Side chain edits in a minibinder against a DUF402 protein

The target is a DUF402 domain-containing protein from Actinomycetes: MPNPELACTPDWRRTGNSYFPVAAMVDGQWWVLRINCFPDHALWTLFVNGEPRFDIDDTPPSWGKPSDPSAPLLDQQAAWEALGPVRDLVAYGSEVGDPCDNPFCCG

The starting design is a minibinder of 87 residues: SPVDALIRAKLRGLRSFLLGAVEELKILGSEELERAFIQLAKDAHAAAVKFSGLDLNDPRAIEELLRQMEGVERQMEEIKRIIKRNQ

The site on the target is mostly loops. One presents the nonpolar rings of F38 and P39, another the acidic D57 and D58, and another K65 and S67. Target I35 and W44, both in strands, add hydrophobic surface, as do the loop residues L43 and F104. The binder lays two helices across this site. Helix 1 directs arginines at the acidic pair, helix 2 runs from target F104 toward W44, and both meet target F38.

All structures and outcomes here come from computation, not from measurement. Each step makes one edit to the best design so far and is compared with it.

We begin with D to A at position 4, in helix 1, where the aspartate forms a salt bridge with target K65. The variant's predicted binding is weaker than that of the starting design. It cannot be placed on the target with confidence, so its contacts are unknown, but removing a negative charge beside the lysine is a plausible cause. The binder keeps D4.

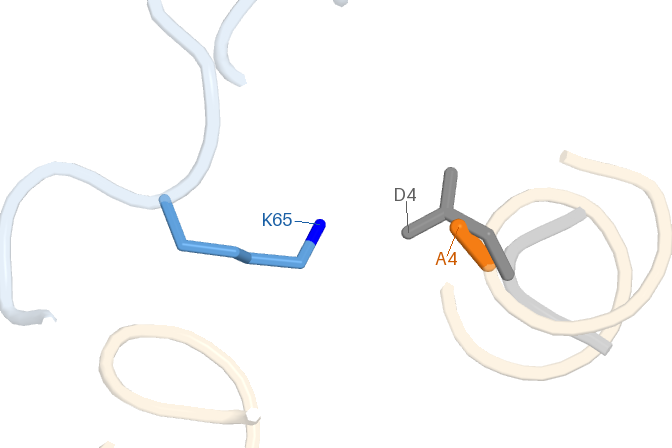
D to A at position 4, laid onto the earlier pose, with the old side chain gray, the new one orange and target K65 blue. Here and below, any dashes link polar atoms that lie close in one sampled model; some don't hold up in repeat predictions, and the text doesn't count them.

Next is H to P at position 45, in helix 2, where the histidine hydrogen bonds to the backbone of target F38. With this edit, the complex is expected to form less readily. No reliable pose emerges. Proline cannot donate a hydrogen bond and tends to disrupt helices, and either could be responsible. H45 stays in the binder.

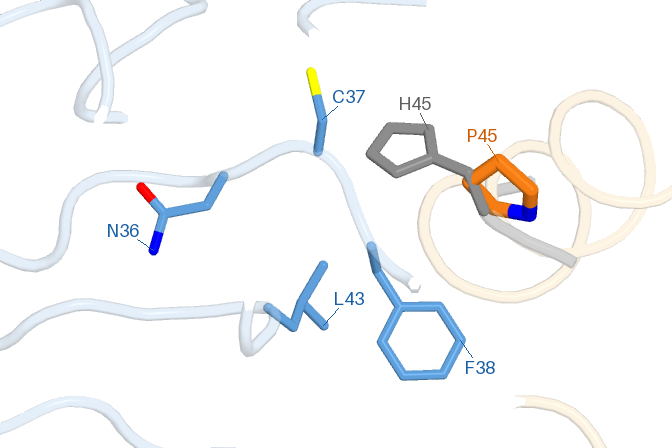
H to P at position 45, laid onto the earlier pose, with target N36, C37, F38 and L43.

At the end of helix 2 comes S to V at position 52. The serine rests against target W44 and hydrogen bonds to target S67. Predicted binding goes up. Valine touches both I35 and W44 of the target, while backbone hydrogen bonds link it to K65 and S67. Elsewhere, binder R8 gains a hydrogen bond to target T59, and binder D4 loses its salt bridge. A nonpolar side chain probably suits the hydrophobic strand residues better than a hydroxyl does. The edit is carried forward.

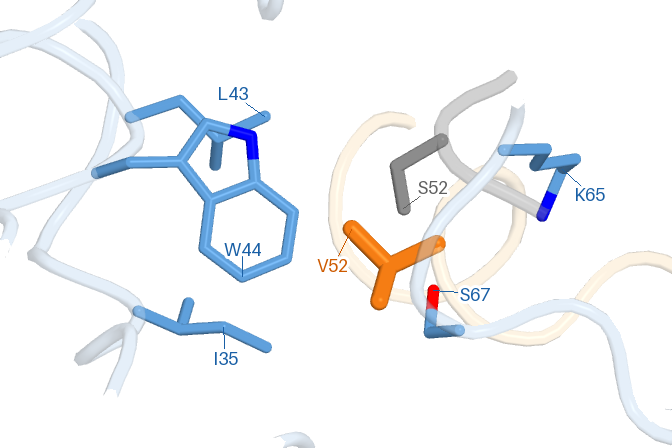
S to V at position 52, with target I35, L43, W44, K65 and S67.

Now consider R to I at position 15, in helix 1. The arginine lies against target F38, P39 and H41, hydrogen bonds to the backbone of P39 and forms a salt bridge with D57. This substitution greatly reduces predicted affinity, and the pose becomes uncertain. Arginine combines a long stem for packing with a charged tip for polar bonds, and the short, nonpolar isoleucine probably replaces little of that. The arginine is retained.

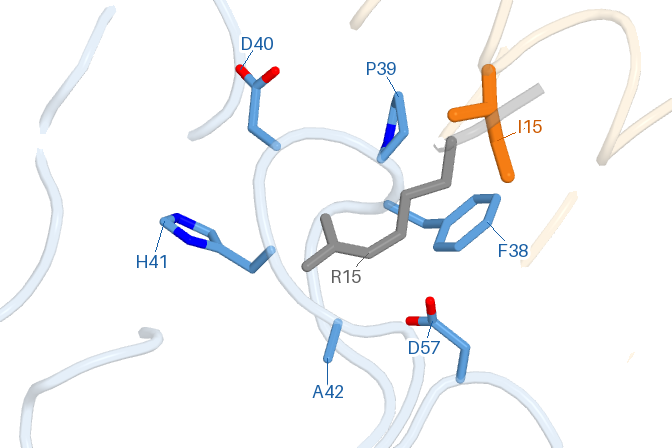
R to I at position 15, with target F38, P39, D40, H41, A42 and D57.

The next step is F to Y at position 51, in helix 2, where the phenylalanine lies against target K65 and shares a backbone hydrogen bond with it. The edit greatly improves modelled binding. Tyrosine makes the same contacts, while binder R15 picks up target A42 and binder R8 gives up its new hydrogen bond to target T59. A more polar ring may suit the neighboring lysine, but the contacts do not explain so large a gain. Y51 joins the best design so far.

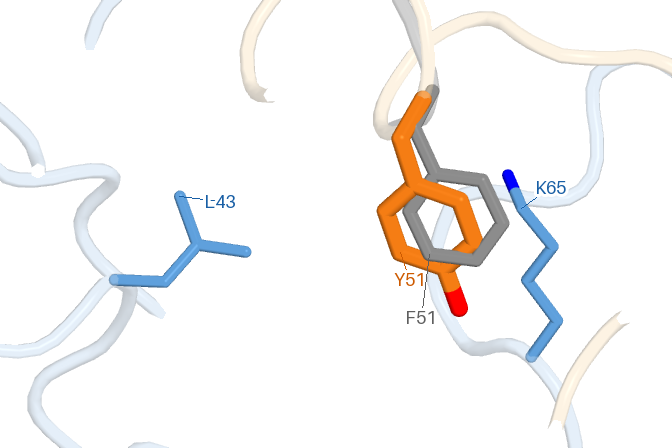
F to Y at position 51, with target L43 and K65.

L to F at position 40 changes a helix 2 residue that has no consistent contact with the target. Binding is predicted to be stronger than that of the best design so far. The new ring only grazes target P39. Farther off, binder R8 gains hydrogen bonds to target T59 and the G64 backbone, and binder R15 gains one to the backbone of target D40, although binder A41 and V52 lose some packing. The benefit may be indirect, through a small shift in how the helices sit. The phenylalanine is kept.

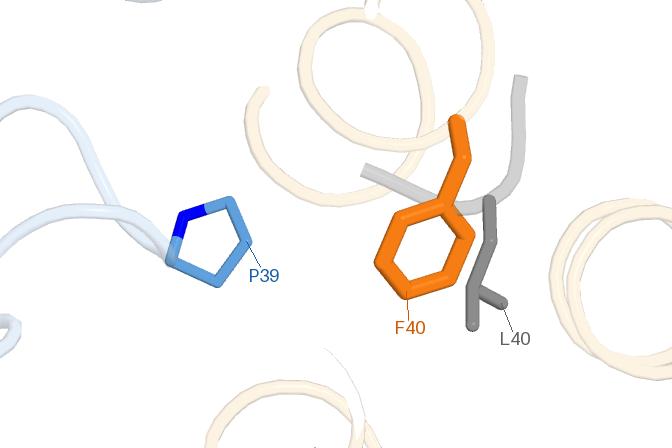
L to F at position 40, with target P39.

H to F at position 45 returns to the histidine that hydrogen bonds to the backbone of target F38. The resulting complex is expected to form far less readily. Phenylalanine packs against F38 but makes no hydrogen bond, and binder R8 loses its hydrogen bonds to target T59 and G64. Ring packing seems a poor substitute for a polar link that may help align the binder. The histidine stays.

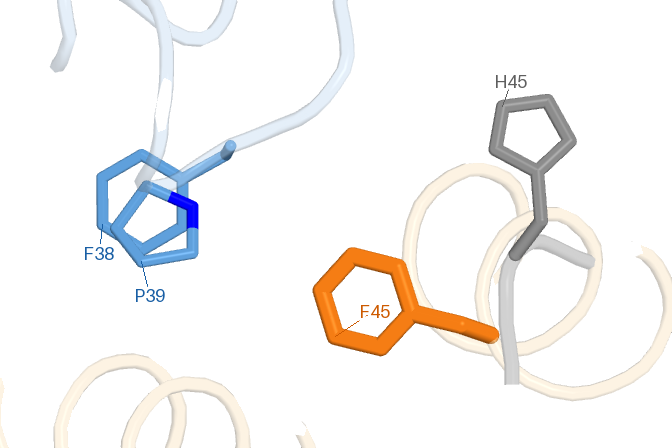
H to F at position 45, with the old binder laid onto the new pose beside target F38 and P39.

In helix 1, L to F at position 18 replaces a leucine that touches target P39. Computed binding moves upward. The phenylalanine keeps that contact and also reaches target D40 and F104. Binder A41 now meets target F104 too, and binder V52 meets target L43. The larger ring probably helps by spanning two target loops where leucine reaches only one. This edit is carried forward.

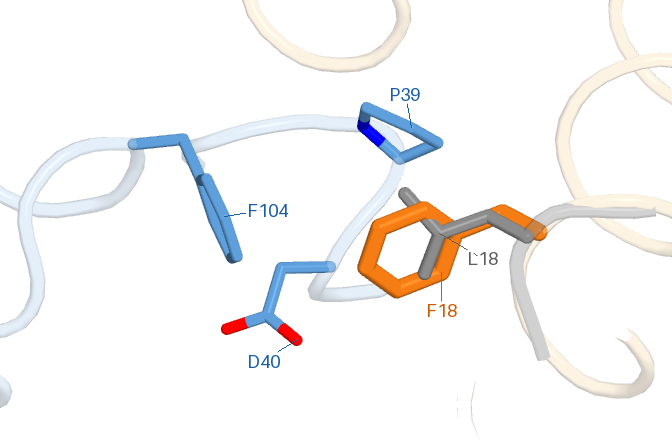
L to F at position 18, with target P39, D40 and F104.

Next comes H to N at position 45, again replacing the partner of the target F38 backbone. The substitution is about neutral for predicted affinity. Asparagine makes the same hydrogen bond, and binder A44 gains contact with target F38. Set beside proline and phenylalanine, this suggests that the bond matters more than the ring. With no clear gain, the design keeps histidine.

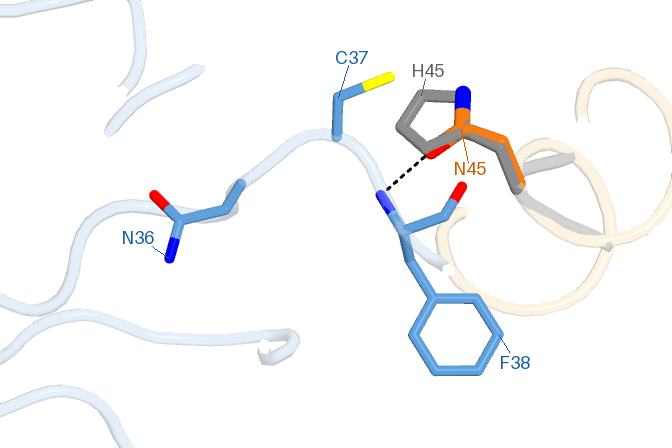
H to N at position 45, with target N36, C37 and F38.

L to F at position 14 enlarges a helix 1 residue that just brushes target F38. The edit has essentially no effect on modelled binding. The new ring does settle against F38, and binder H45 gains packing with target C37 and F38. Several binder residues already surround target F38, so further coverage may add little. The leucine remains.

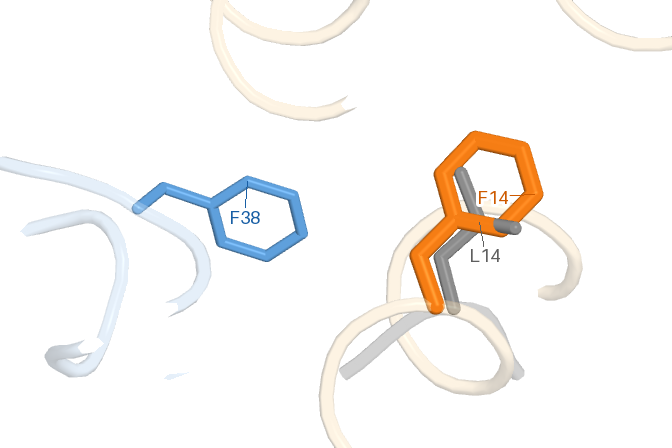
L to F at position 14, with target F38.

Now take A to K at position 44, in helix 2, where the alanine sits against target P39. This variant's predicted binding is far weaker than that of the best design so far, and it has no dependable placement. Most likely a methyl group fits this close approach to the target loop, while a long, charged side chain does not. The alanine is retained.

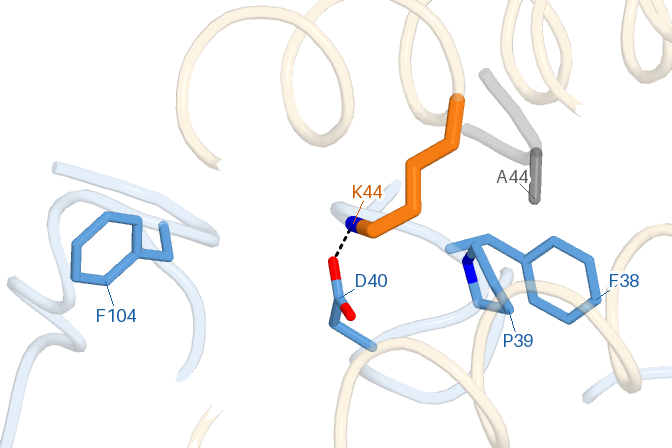
A to K at position 44, with target F38, P39, D40 and F104.

R to M at position 12 alters a helix 1 residue that forms a salt bridge with target D58. The complex is expected to form about as readily as before. Methionine lies against D58, trading the charge pair for packing. Binder R8 also pairs with that aspartate, which may make the charge at position 12 dispensable. The edit is not carried forward.

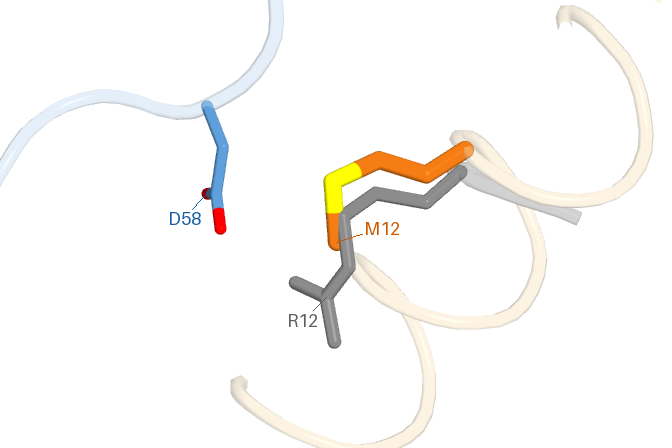
R to M at position 12, with target D58.

The next edit is V to I at position 52. The valine touches target I35, L43 and W44 and has backbone hydrogen bonds with target K65 and S67. Predicted binding stays about level. Isoleucine reproduces all of these contacts, so the patch appears to accept either branched nonpolar residue without rewarding the extra carbon. Valine stays.

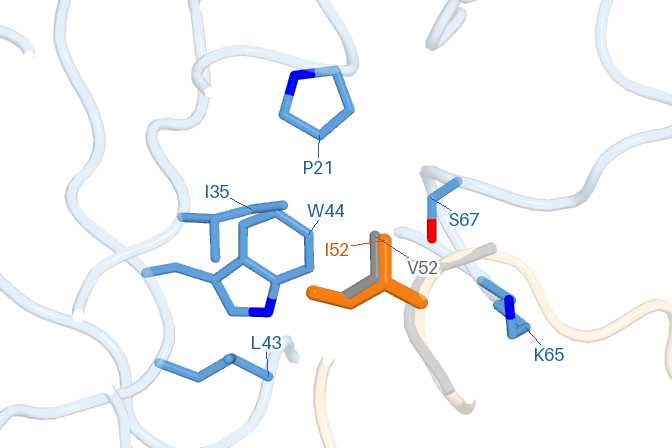
V to I at position 52, with target P21, I35, L43, W44, K65 and S67.

One turn back along helix 2 is A to I at position 48, where the alanine rests on target F38. The substitution sharply reduces computed affinity. Isoleucine touches target L43 as well as F38, and binder R12 and A44 gain some packing. However, binder V52 loses target L43, binder A41 loses target F104, and binder R8 loses its hydrogen bond to the target G64 backbone. The added bulk probably pushes the helix out of its preferred seat. The design keeps alanine.

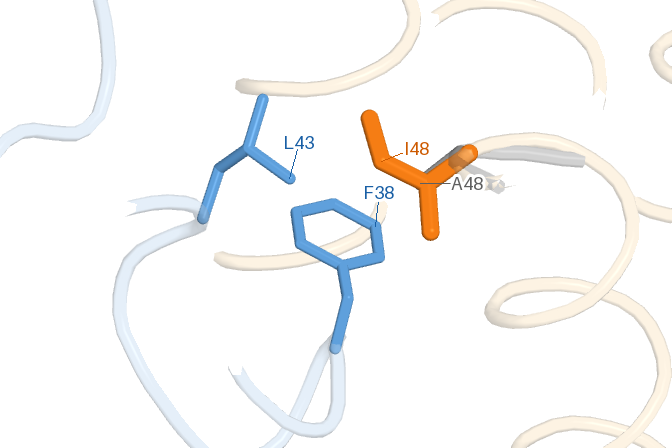
A to I at position 48, with target F38 and L43.

D to L at position 4 revisits an aspartate that now has only glancing contact with target K65. The edit weakens predicted binding. Leucine finds no lasting partner on the target. Binder R8 loses its salt bridge with target D58 and its bond to the G64 backbone, binder Y51 shifts its packing from target K65 to L43, and binder V22 gains target F104. Since alanine also fares worse here, a negative charge near the lysine may help even without close contact. The aspartate remains.

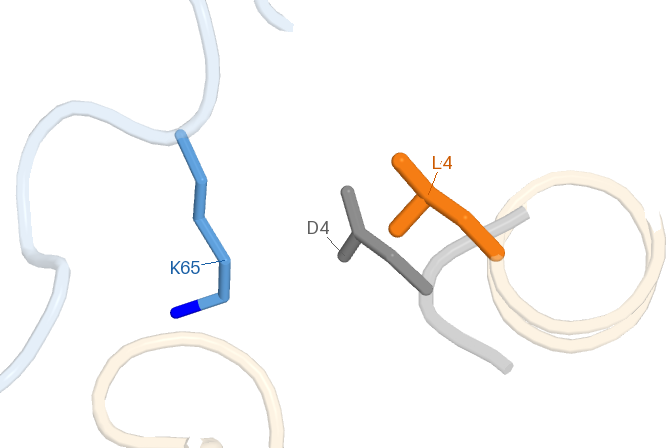
D to L at position 4, with target K65.

Y to E at position 51 replaces the tyrosine that lies along target K65 and shares a backbone hydrogen bond with it. Binding is predicted to be far weaker than that of the best design so far. No trustworthy pose is found. Although glutamate could in principle pair with lysine, the position seems to depend on a broad ring against the lysine's carbon chain, which phenylalanine and tyrosine both supply. Tyrosine stays.

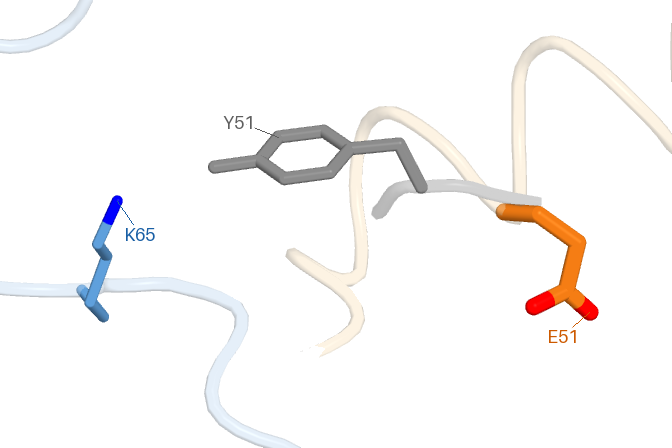
Y to E at position 51, with target K65.

H to I at position 45 exchanges the histidine bonded to the target F38 backbone for a branched, nonpolar residue. The complex is expected to form far less readily, and its geometry is unresolved. Isoleucine's side chain cannot hydrogen bond, which fits the other results at this position, where only asparagine matches histidine. The edit is set aside.

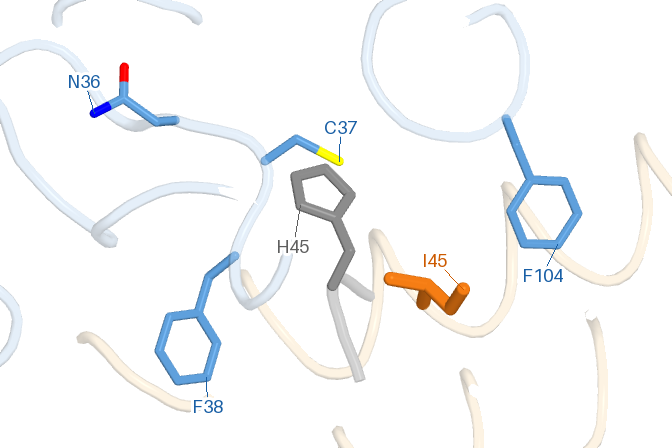
H to I at position 45, with target N36, C37, F38 and F104.

The best design overall combines L to F at position 18, L to F at position 40, F to Y at position 51 and S to V at position 52. It is predicted to bind far better than the starting design, and its interface is modelled with confidence.

Its sequence is: SPVDALIRAKLRGLRSFFLGAVEELKILGSEELERAFIQFAKDAHAAAVKYVGLDLNDPRAIEELLRQMEGVERQMEEIKRIIKRNQ

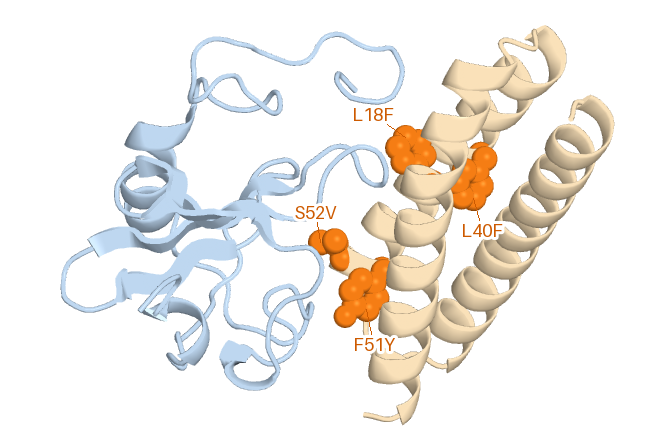
The whole final complex, with the target pale blue, the binder pale orange and the side chains that differ from the start as orange spheres.

For this target, the predictions favor a few polar anchors surrounded by well-fitted packing. On binder helix 1, they favor arginine at position 15, which lies along the target's F38 loop and pairs with D57, and phenylalanine at position 18, which bridges target P39 and F104. Aspartate is preferred to alanine or leucine at position 4, near target K65. Binder R8 bonds to target D58, T59 and G64, although no edit tests it directly. Positions 12 and 14 are more forgiving, accepting methionine and phenylalanine respectively.

On binder helix 2, the predictions favor histidine or asparagine at position 45 to hydrogen bond with the target F38 backbone, an aromatic ring at position 51 against target K65, preferably tyrosine, and valine or isoleucine at position 52 against target I35, L43 and W44. Phenylalanine at position 40 helps, perhaps indirectly. The changes they disfavor are bulk in place of the alanines at positions 44 and 48, a nonpolar residue at position 15 or 45, and an acid in place of the ring at position 51.